The target is a tetracyclin repressor-like C-terminal domain-containing protein from Pseudomonas.

Target sequence: MECSVRDRIRRLEVLPNAGMAITGFFAEVLNRTLTDPLHRGCLLVNSALEATAEDPDLRQAIATELETIRCFFRDRLLAFSKQSSGAVVIDGCQGANHLLSVLLGVRVLARVSPDPTCVTEAIEIALNNLGLPPLVHSNVH

Starting nanobody, numbered sequentially along the chain: EVQLVESGGGLVQAGGSLRLSCVASGIILSDIITAWYRQPPGNERDWVATILYGQTDYADSVKGRFTVSRDNAKNTLYLQMNSLEPEDTATYYCWDFEYDIWGQGTLVTVSS

Predicted starting complex, target first:
């Protein structure tokens, strides 16, 4: 089953816990990254790396998709700050730009490095810096 | 056949406990996000609990009384419900994020 990023965002937006929605987004990215034996990666990142000045329509389509993801992060960070008394108070736009940059960097790292530790650590540090729920912890009661 | 199957519902007295199970058939439950929802009679489906890997979150109305867990080796999601109240009466559903599928539900009735 292949789902568009818009469809995944829509499903995550219905989760009441905004922090878990952001962490869940990255958890799925990590899971897809580690289980894709062909290293197909994210179509969006691959297209962005191949887009040049000679293809402005492709660049605009890529920019639109990145903006969709950025808005998801921004809206979830705003909701997270309202839901958590201990959350880091960061301008939602700045936090969203940071998370988007991490996402794109992680996809690039995954293409050139089979070591999941580097990818996982990059995501975990980004989540921790924003006070978001951690990626890999088992605290089941 | 691809489905989620809830079980463990039934009639219980207020203050009692039940454990619900959700077993996936034909697919592997997501290792990422799964959740429990409930639909009280005549009402819309309400969120109950979410589990993301080992991180959990609960609706305020069930916090401290309900515990969600997942056993990946058994491909099963659980909901332990303690200190049940009549307001917990509902059909309980499990949901898997990755496949976007729902179970058929299991009815829990809590009598005074």

Every structure and binding effect described here is a computed prediction, and none is a measurement.

## Step 1: Y53->D

Does Y53->D make this nanobody a weaker binder of the target? No, predicted binding is about unchanged.

In the binder's CDR2, Y53 rests against target A27 and L135. Aspartate gives up those contacts, but it meets target V136 and hydrogen-bonds to that residue's backbone. Elsewhere, binder I33 loses touch with target L15. The gains and losses appear to cancel, and the starting design remains our baseline.

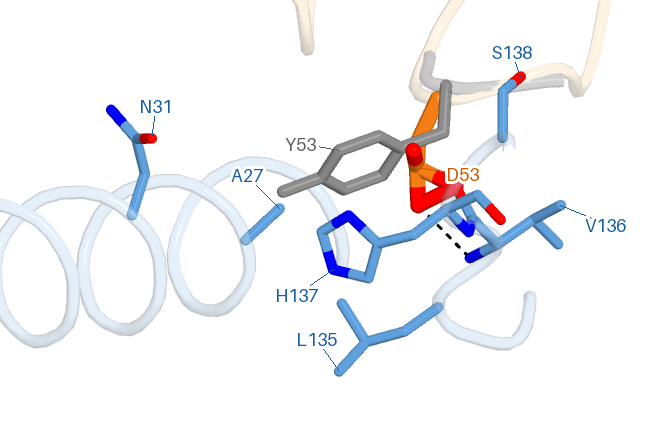
Y53->D near target A27, L135 and V136, with the old side chain gray, the new one orange and target residues blue. In every panel, a dashed line is a polar contact in that particular model; some don't hold up in repeat predictions, and the text doesn't count them.

## Step 2: T50->I

Is the interaction likely to be reinforced by T50->I? No, it is likely to be severely undermined.

T50, also in CDR2, only grazes target L15 and M20. Isoleucine might seem a natural partner for these hydrophobic residues, yet the variant cannot be placed reliably on the target. The threonine's small size or its hydroxyl may matter, though its faint contacts do not explain so large a loss. We keep T50.

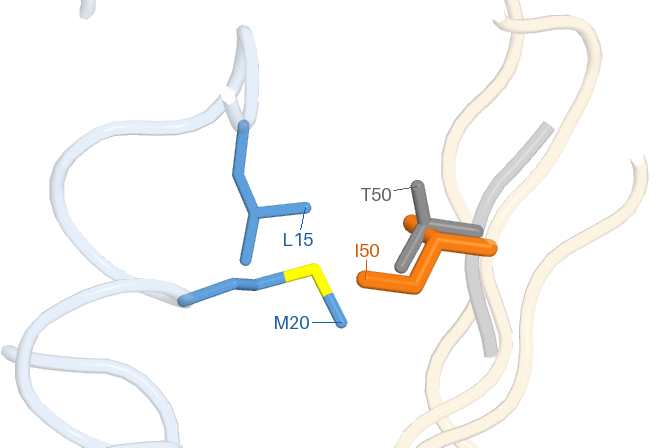
T50->I beside target L15 and M20.

## Step 3: Q55->N

Would Q55->N leave the binder holding the target any differently from the baseline? Yes, it is predicted to hold more strongly.

The CDR2 glutamine lies against target P134. Asparagine, shorter by a methylene, hydrogen-bonds to the backbone of P134 and fits against target M20 and P133. The shorter reach seems to put the amide where this loop can use it, with less flexibility to surrender on binding. N55 joins the baseline.

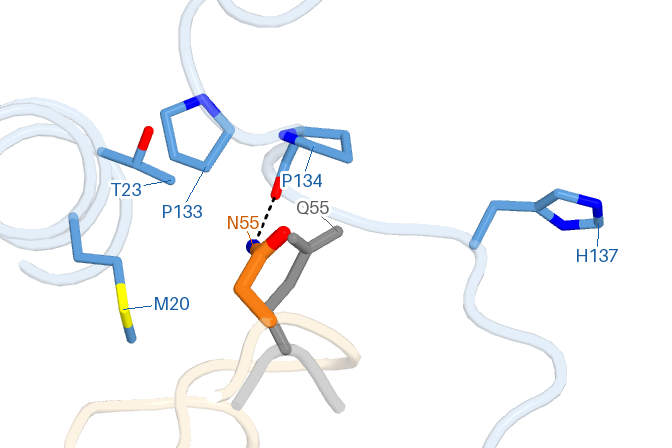
Q55->N with target M20, P133 and P134.

## Step 4: Y53->F

Does the Y53->F variant enhance binding? No, computed binding is essentially unaltered.

In the current baseline, binder Y53 touches target A27, L135 and V136. Phenylalanine, the same ring without the hydroxyl, retains A27 and L135 but lets go of V136. We can infer that the hydroxyl contributes little on this nonpolar patch. The tyrosine stays.

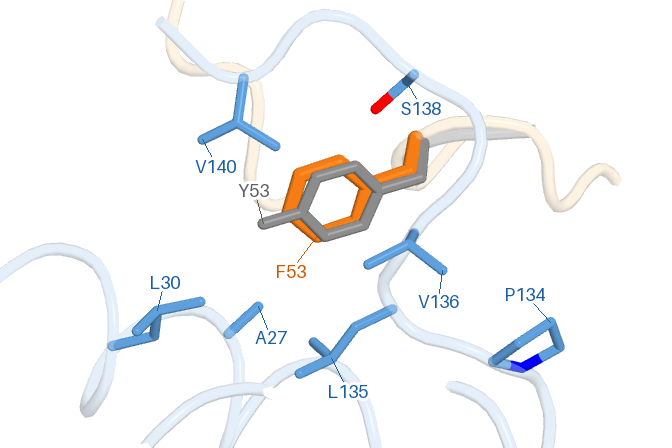
Y53->F among target A27, L135 and V136.

## Step 5: L52->D

Might the L52->D variant be expected to bind more poorly? Yes, much poorer binding is expected.

L52 in CDR2 leans on T23 in a target helix. With aspartate there, no dependable bound arrangement emerges. A plausible reason is that a carboxylate is costly to pull out of water and cannot replace leucine's nonpolar contact. The baseline retains L52.

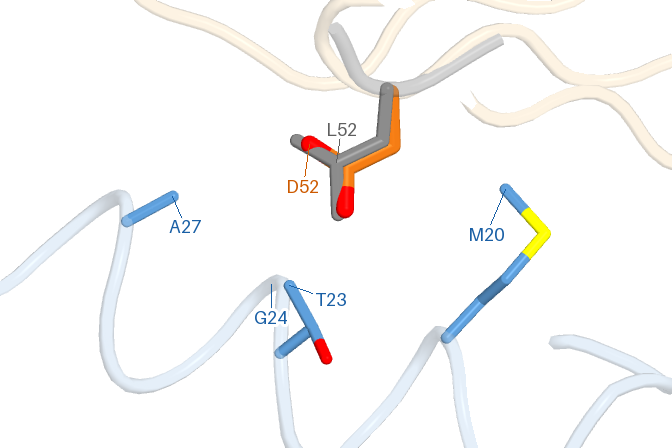
L52->D laid onto the earlier design's pose, near target M20, T23, G24 and A27.

## Step 6: G54->E

Would G54->E be a step backward for this binder? No, the prediction makes it a step forward.

This CDR2 glycine scarcely reaches target S138, whereas glutamate supplies a side chain that settles against target V136. No salt bridge appears, so the benefit may come from the added contact, or from steadying the loop by replacing a flexible glycine. We carry E54 forward alongside N55.

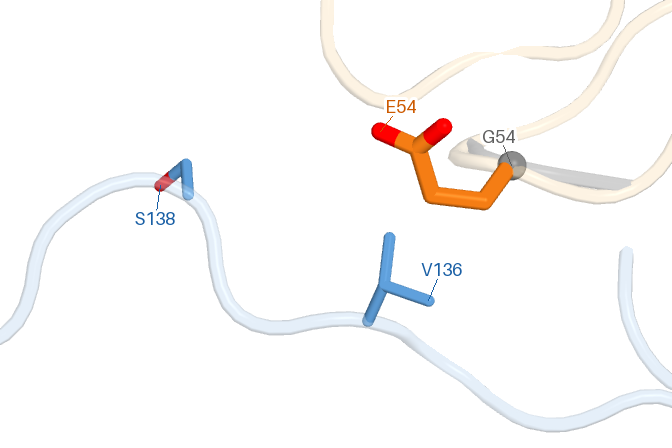
G54->E next to target V136 and S138.

## Step 7: D57->E

Does D57->E weaken the binder's hold on the target? Yes, modelled binding is weaker.

D57 in CDR2 sits against N17 in a target loop. Glutamate preserves that contact and the negative charge, adds a hydrogen bond to N17 and reaches target M20. The contacts alone would suggest a gain, so they do not explain the result; perhaps the longer chain fits only with strain. D57 remains.

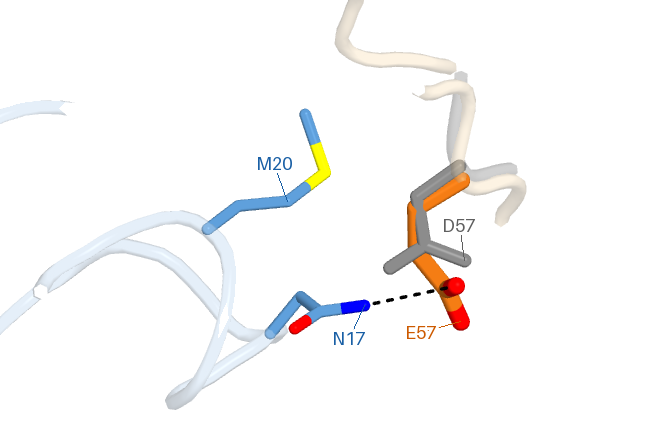
D57->E with target N17 and M20.

## Step 8: E98->Y

Is E98->Y likely to reinforce the interaction? No, the prediction leaves it much as it is.

Here we move to CDR3, where E98 hydrogen-bonds to target N31. Tyrosine loses that bond but lies along target E28 and R32, while its backbone bonds to target R11. Binder L52 also picks up target A27. The exchange looks roughly even, and the baseline keeps its glutamate.

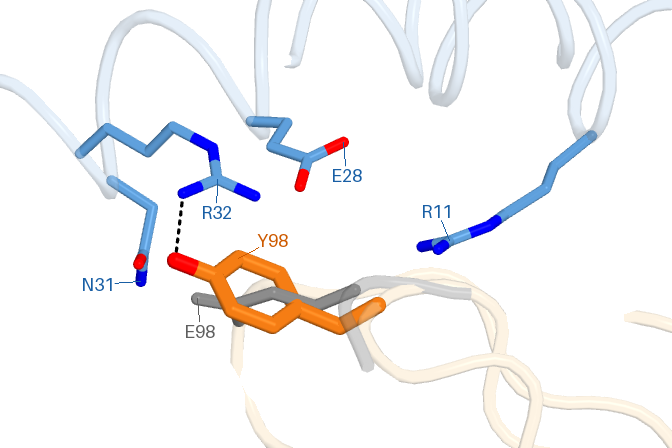
E98->Y near target R11, E28, N31 and R32.

## Step 9: D100->Y

Would the binder engage the target any differently after D100->Y? Yes, far more weakly, according to the prediction.

D100 in CDR3 rests against target R11, and the tyrosine variant yields no trustworthy complex. A small acidic residue is a sensible neighbor for arginine, so losing the charge, adding a bulky ring, or both could be responsible. The edit is dropped.

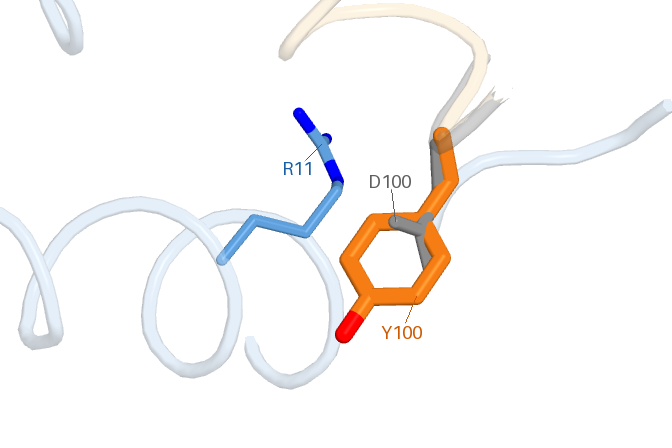
D100->Y beside target R11.

## Step 10: L52->A

Does the L52->A variant improve binding to the target? No, it sharply reduces predicted binding.

Alanine removes most of the side chain that meets target T23, and the binder's placement becomes uncertain. Unlike aspartate at this position, it brings no charge. Taken together, the two results suggest that leucine's nonpolar bulk is itself needed against the helix, so L52 stays.

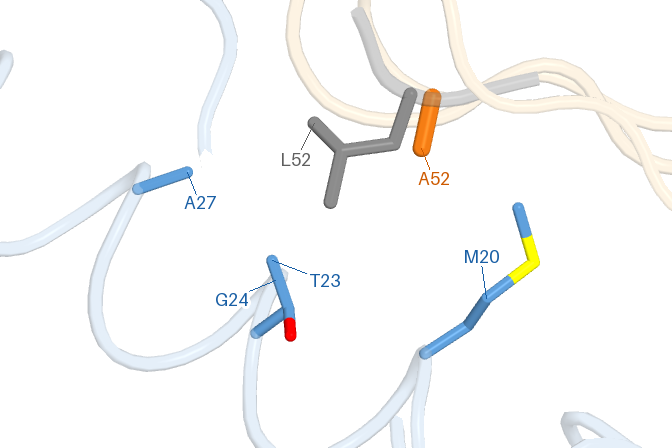
L52->A facing target M20, T23, G24 and A27.

## Step 11: D57->G

Should we expect the D57->G variant to bind more poorly? Yes, we should expect far poorer binding.

Glycine removes the binder side chain that touches target N17, and no convincing bound structure is found. It also removes a charge and loosens the backbone, and this edit cannot tell those effects apart. The baseline is unchanged.

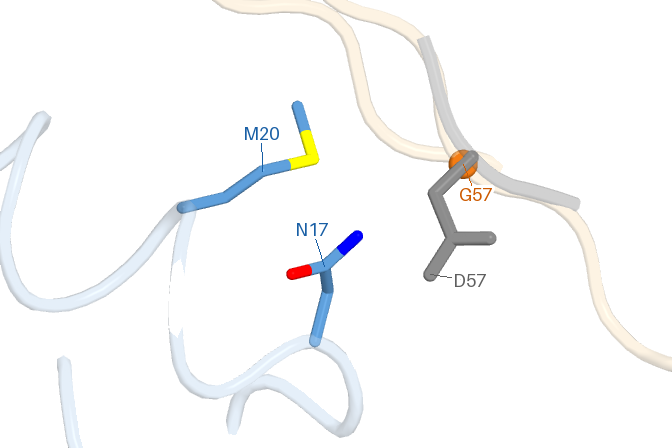
D57->G near target N17 and M20.

## Step 12: T50->F

Would T50->F set this binder back? Yes, computed binding worsens.

Binder T50 now rests on target M20. Phenylalanine contacts target L15 and P16 instead, while binder I33 loses L15 and binder N55 loses target P133. The ring apparently finds room at its neighbors' expense, which is why we look beyond the edited residue when judging a change. Threonine is retained.

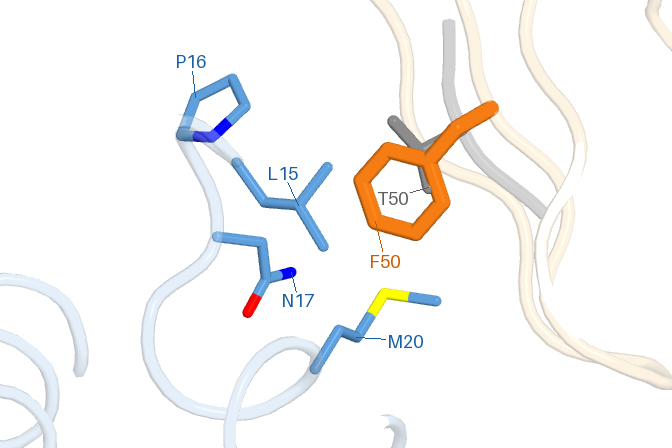
T50->F among target L15, P16, N17 and M20.

## Step 13: D57->N

Does D57->N make for a weaker binder? Yes, a much weaker one is predicted.

Asparagine is nearly the size of the aspartate that touches target N17, but it is neutral, and the variant has no well-defined position on the target. Compare the substitutions here: glutamate keeps the charge and costs less than either glycine or asparagine. That points to a need for negative charge, preferably on a short chain, although the contacts show no positive partner. We stay with D57.

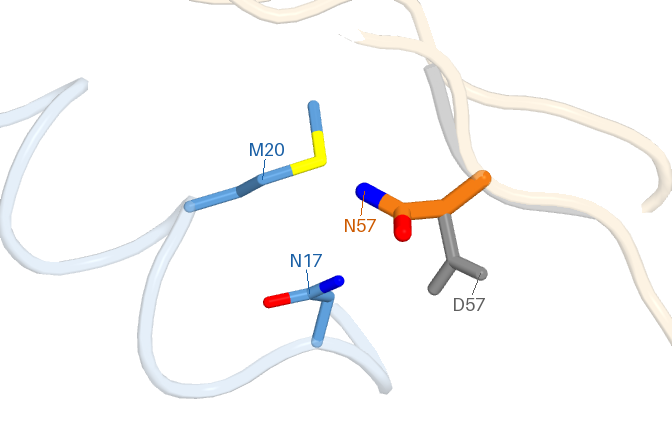
D57->N superimposed on the earlier design's pose, with target N17 and M20.

## Step 14: T50->R

Is the interaction likely to gain strength from T50->R? No, it is expected to lose a great deal.

Arginine puts a long, charged chain where threonine meets target M20, and no reliable binding mode results. Isoleucine, phenylalanine and arginine differ in chemistry, but all are larger than threonine and lack its hydroxyl. The site seems to prefer something compact, though size cannot be everything, since phenylalanine does less harm than isoleucine. T50 stays in the baseline.

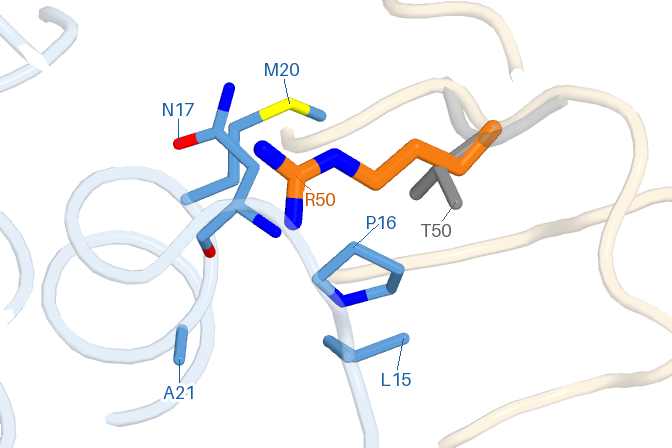
T50->R laid onto the earlier design's pose, near target L15, P16, N17 and M20.

## Step 15: F97->N

Would F97->N change how well the binder holds the target? Yes, the modelled hold is stronger.

F97 in CDR3 spreads across target R8, R11, L12 and E28, with a hydrogen bond from its backbone to R11. Asparagine keeps that bond and concentrates on R11, hydrogen-bonding to both its backbone and its side chain. Nearby, binder W95 gains target L15, binder E98 gains target E28, and binder D100 trades its R11 contact for a salt bridge with target R10.

A small amide may suit this highly charged surface better than a ring does, and may let the rest of CDR3 settle in. N97 enters the baseline.

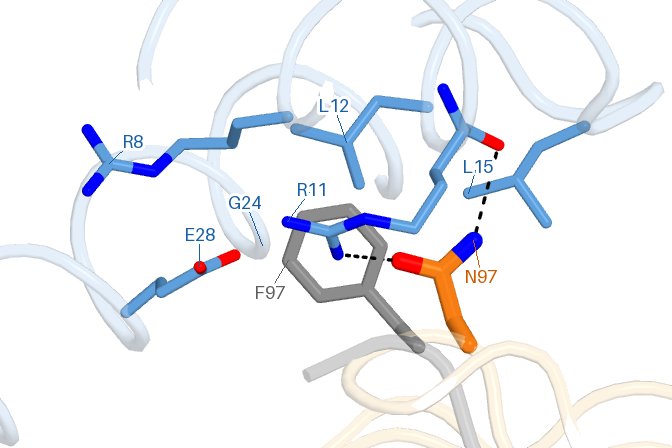
F97->N with target R8, R11, L12 and E28.

## Step 16: E98->Y

Does E98->Y enhance binding on this baseline? Yes, it enhances predicted binding.

Binder E98 now lies against target E28, bringing like charges together. Tyrosine removes that pairing, keeps the backbone hydrogen bond to target R11, lies across target E28, N31 and R32, and hydrogen-bonds to N31.

The same edit makes little difference in step 8, and the two baselines differ only at binder position 97. It seems that N97 repositions its neighbor so that glutamate meets repulsion where tyrosine fits well. We carry Y98 forward.

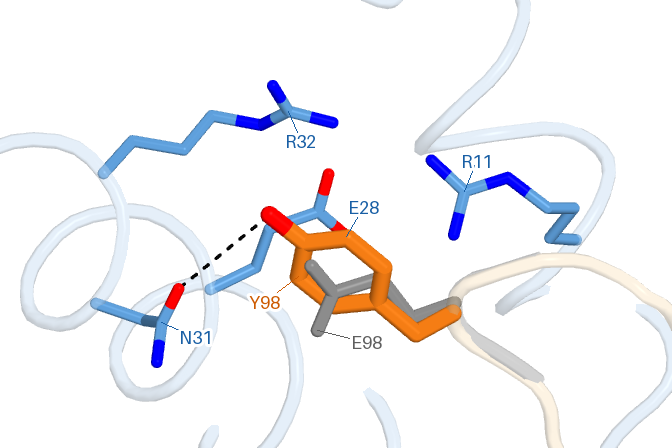
E98->Y alongside target R11, E28, N31 and R32.

## Step 17: N55->D

Might the N55->D variant bind the target less well? Yes, it is expected to bind far less well.

Binder N55 touches target M20 and P133 and hydrogen-bonds to the backbone of P134. With aspartate, the bond disappears, the other contacts fade and the binder shifts on the target. A proline's backbone can accept a hydrogen bond but cannot donate one, so the likely cause is the loss of asparagine's donor group. N55 is kept.

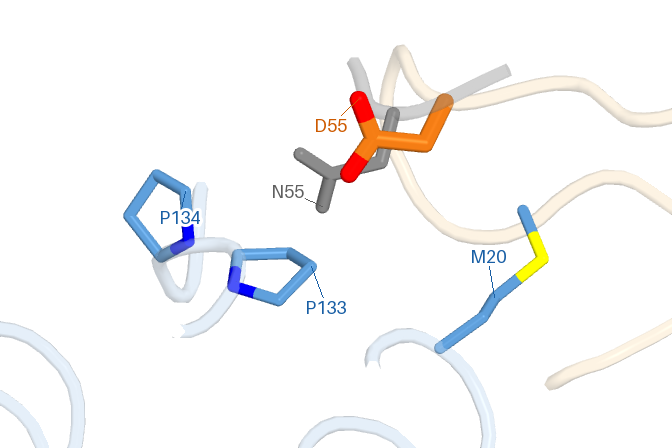
N55->D near target M20, P133 and P134.

## Step 18: Y53->E

Would Y53->E be a step backward? Yes, predicted binding worsens greatly.

Glutamate replaces the binder ring that covers target A27, L135 and V136, and the complex can no longer be modelled with confidence. Charge alone is an incomplete explanation, because aspartate is tolerated here in step 1. The binder has since acquired E54 next door, so adjacent acids may disturb the loop, or glutamate may simply fit worse than aspartate. Neither idea is tested separately, and Y53 remains.

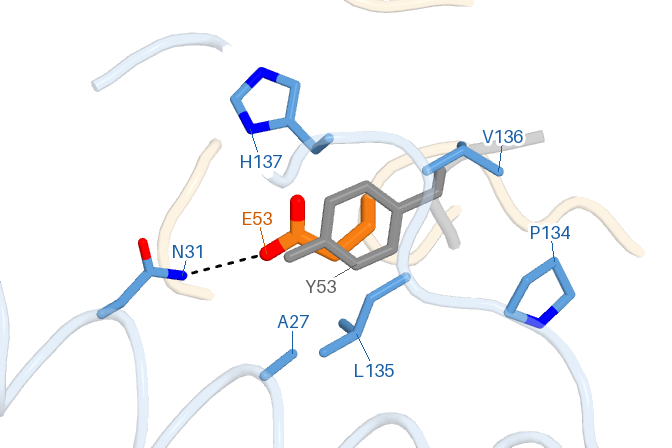
Y53->E among target A27, L135 and V136.

## The resulting design

The best design is the baseline from step 16, carrying G54->E + Q55->N + F97->N + E98->Y. It is predicted to bind far better than the starting nanobody, and its interface is modelled with confidence.

Final sequence: EVQLVESGGGLVQAGGSLRLSCVASGIILSDIITAWYRQPPGNERDWVATILYENTDYADSVKGRFTVSRDNAKNTLYLQMNSLEPEDTATYYCWDNYYDIWGQGTLVTVSS

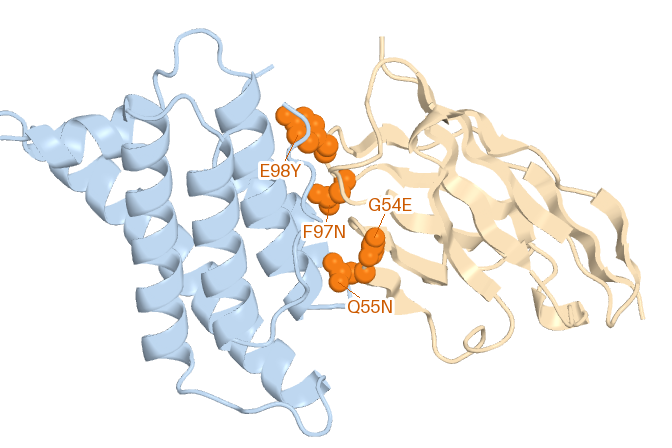
The whole final complex, with the target pale blue, the binder pale orange and the side chains that differ from the start as orange spheres.

## What does this target want from a binder?

In CDR2, the predictions favor nonpolar bulk at L52 against target T23, and an aromatic ring at position 53 against target A27 and L135. They favor compact T50 beside target M20, a short hydrogen-bond donor at N55 for the backbone of target P134, and a short acid at D57 beside target N17. Glutamate is preferred to glycine at binder position 54, although its contact with target V136 is not evident in the final complex.

In CDR3, they favor a small amide at position 97 that bonds to target R11 and, with that in place, tyrosine at 98 across target E28, N31 and R32. Binder D100, back against R11 in the final complex, is best left alone on this evidence. Binder I33, W47 and W95 add nonpolar contacts around target V14, L15, P16 and G24, but no edit tests them.

The predictions argue against enlarging binder T50, shrinking L52 or making it acidic, neutralizing or lengthening D57, and putting aspartate at 55, glutamate at 53 or tyrosine at 100. Throughout, they reward a side chain whose length and chemistry match its surroundings, including the binder's own neighboring residues, more consistently than one that simply touches more of the target.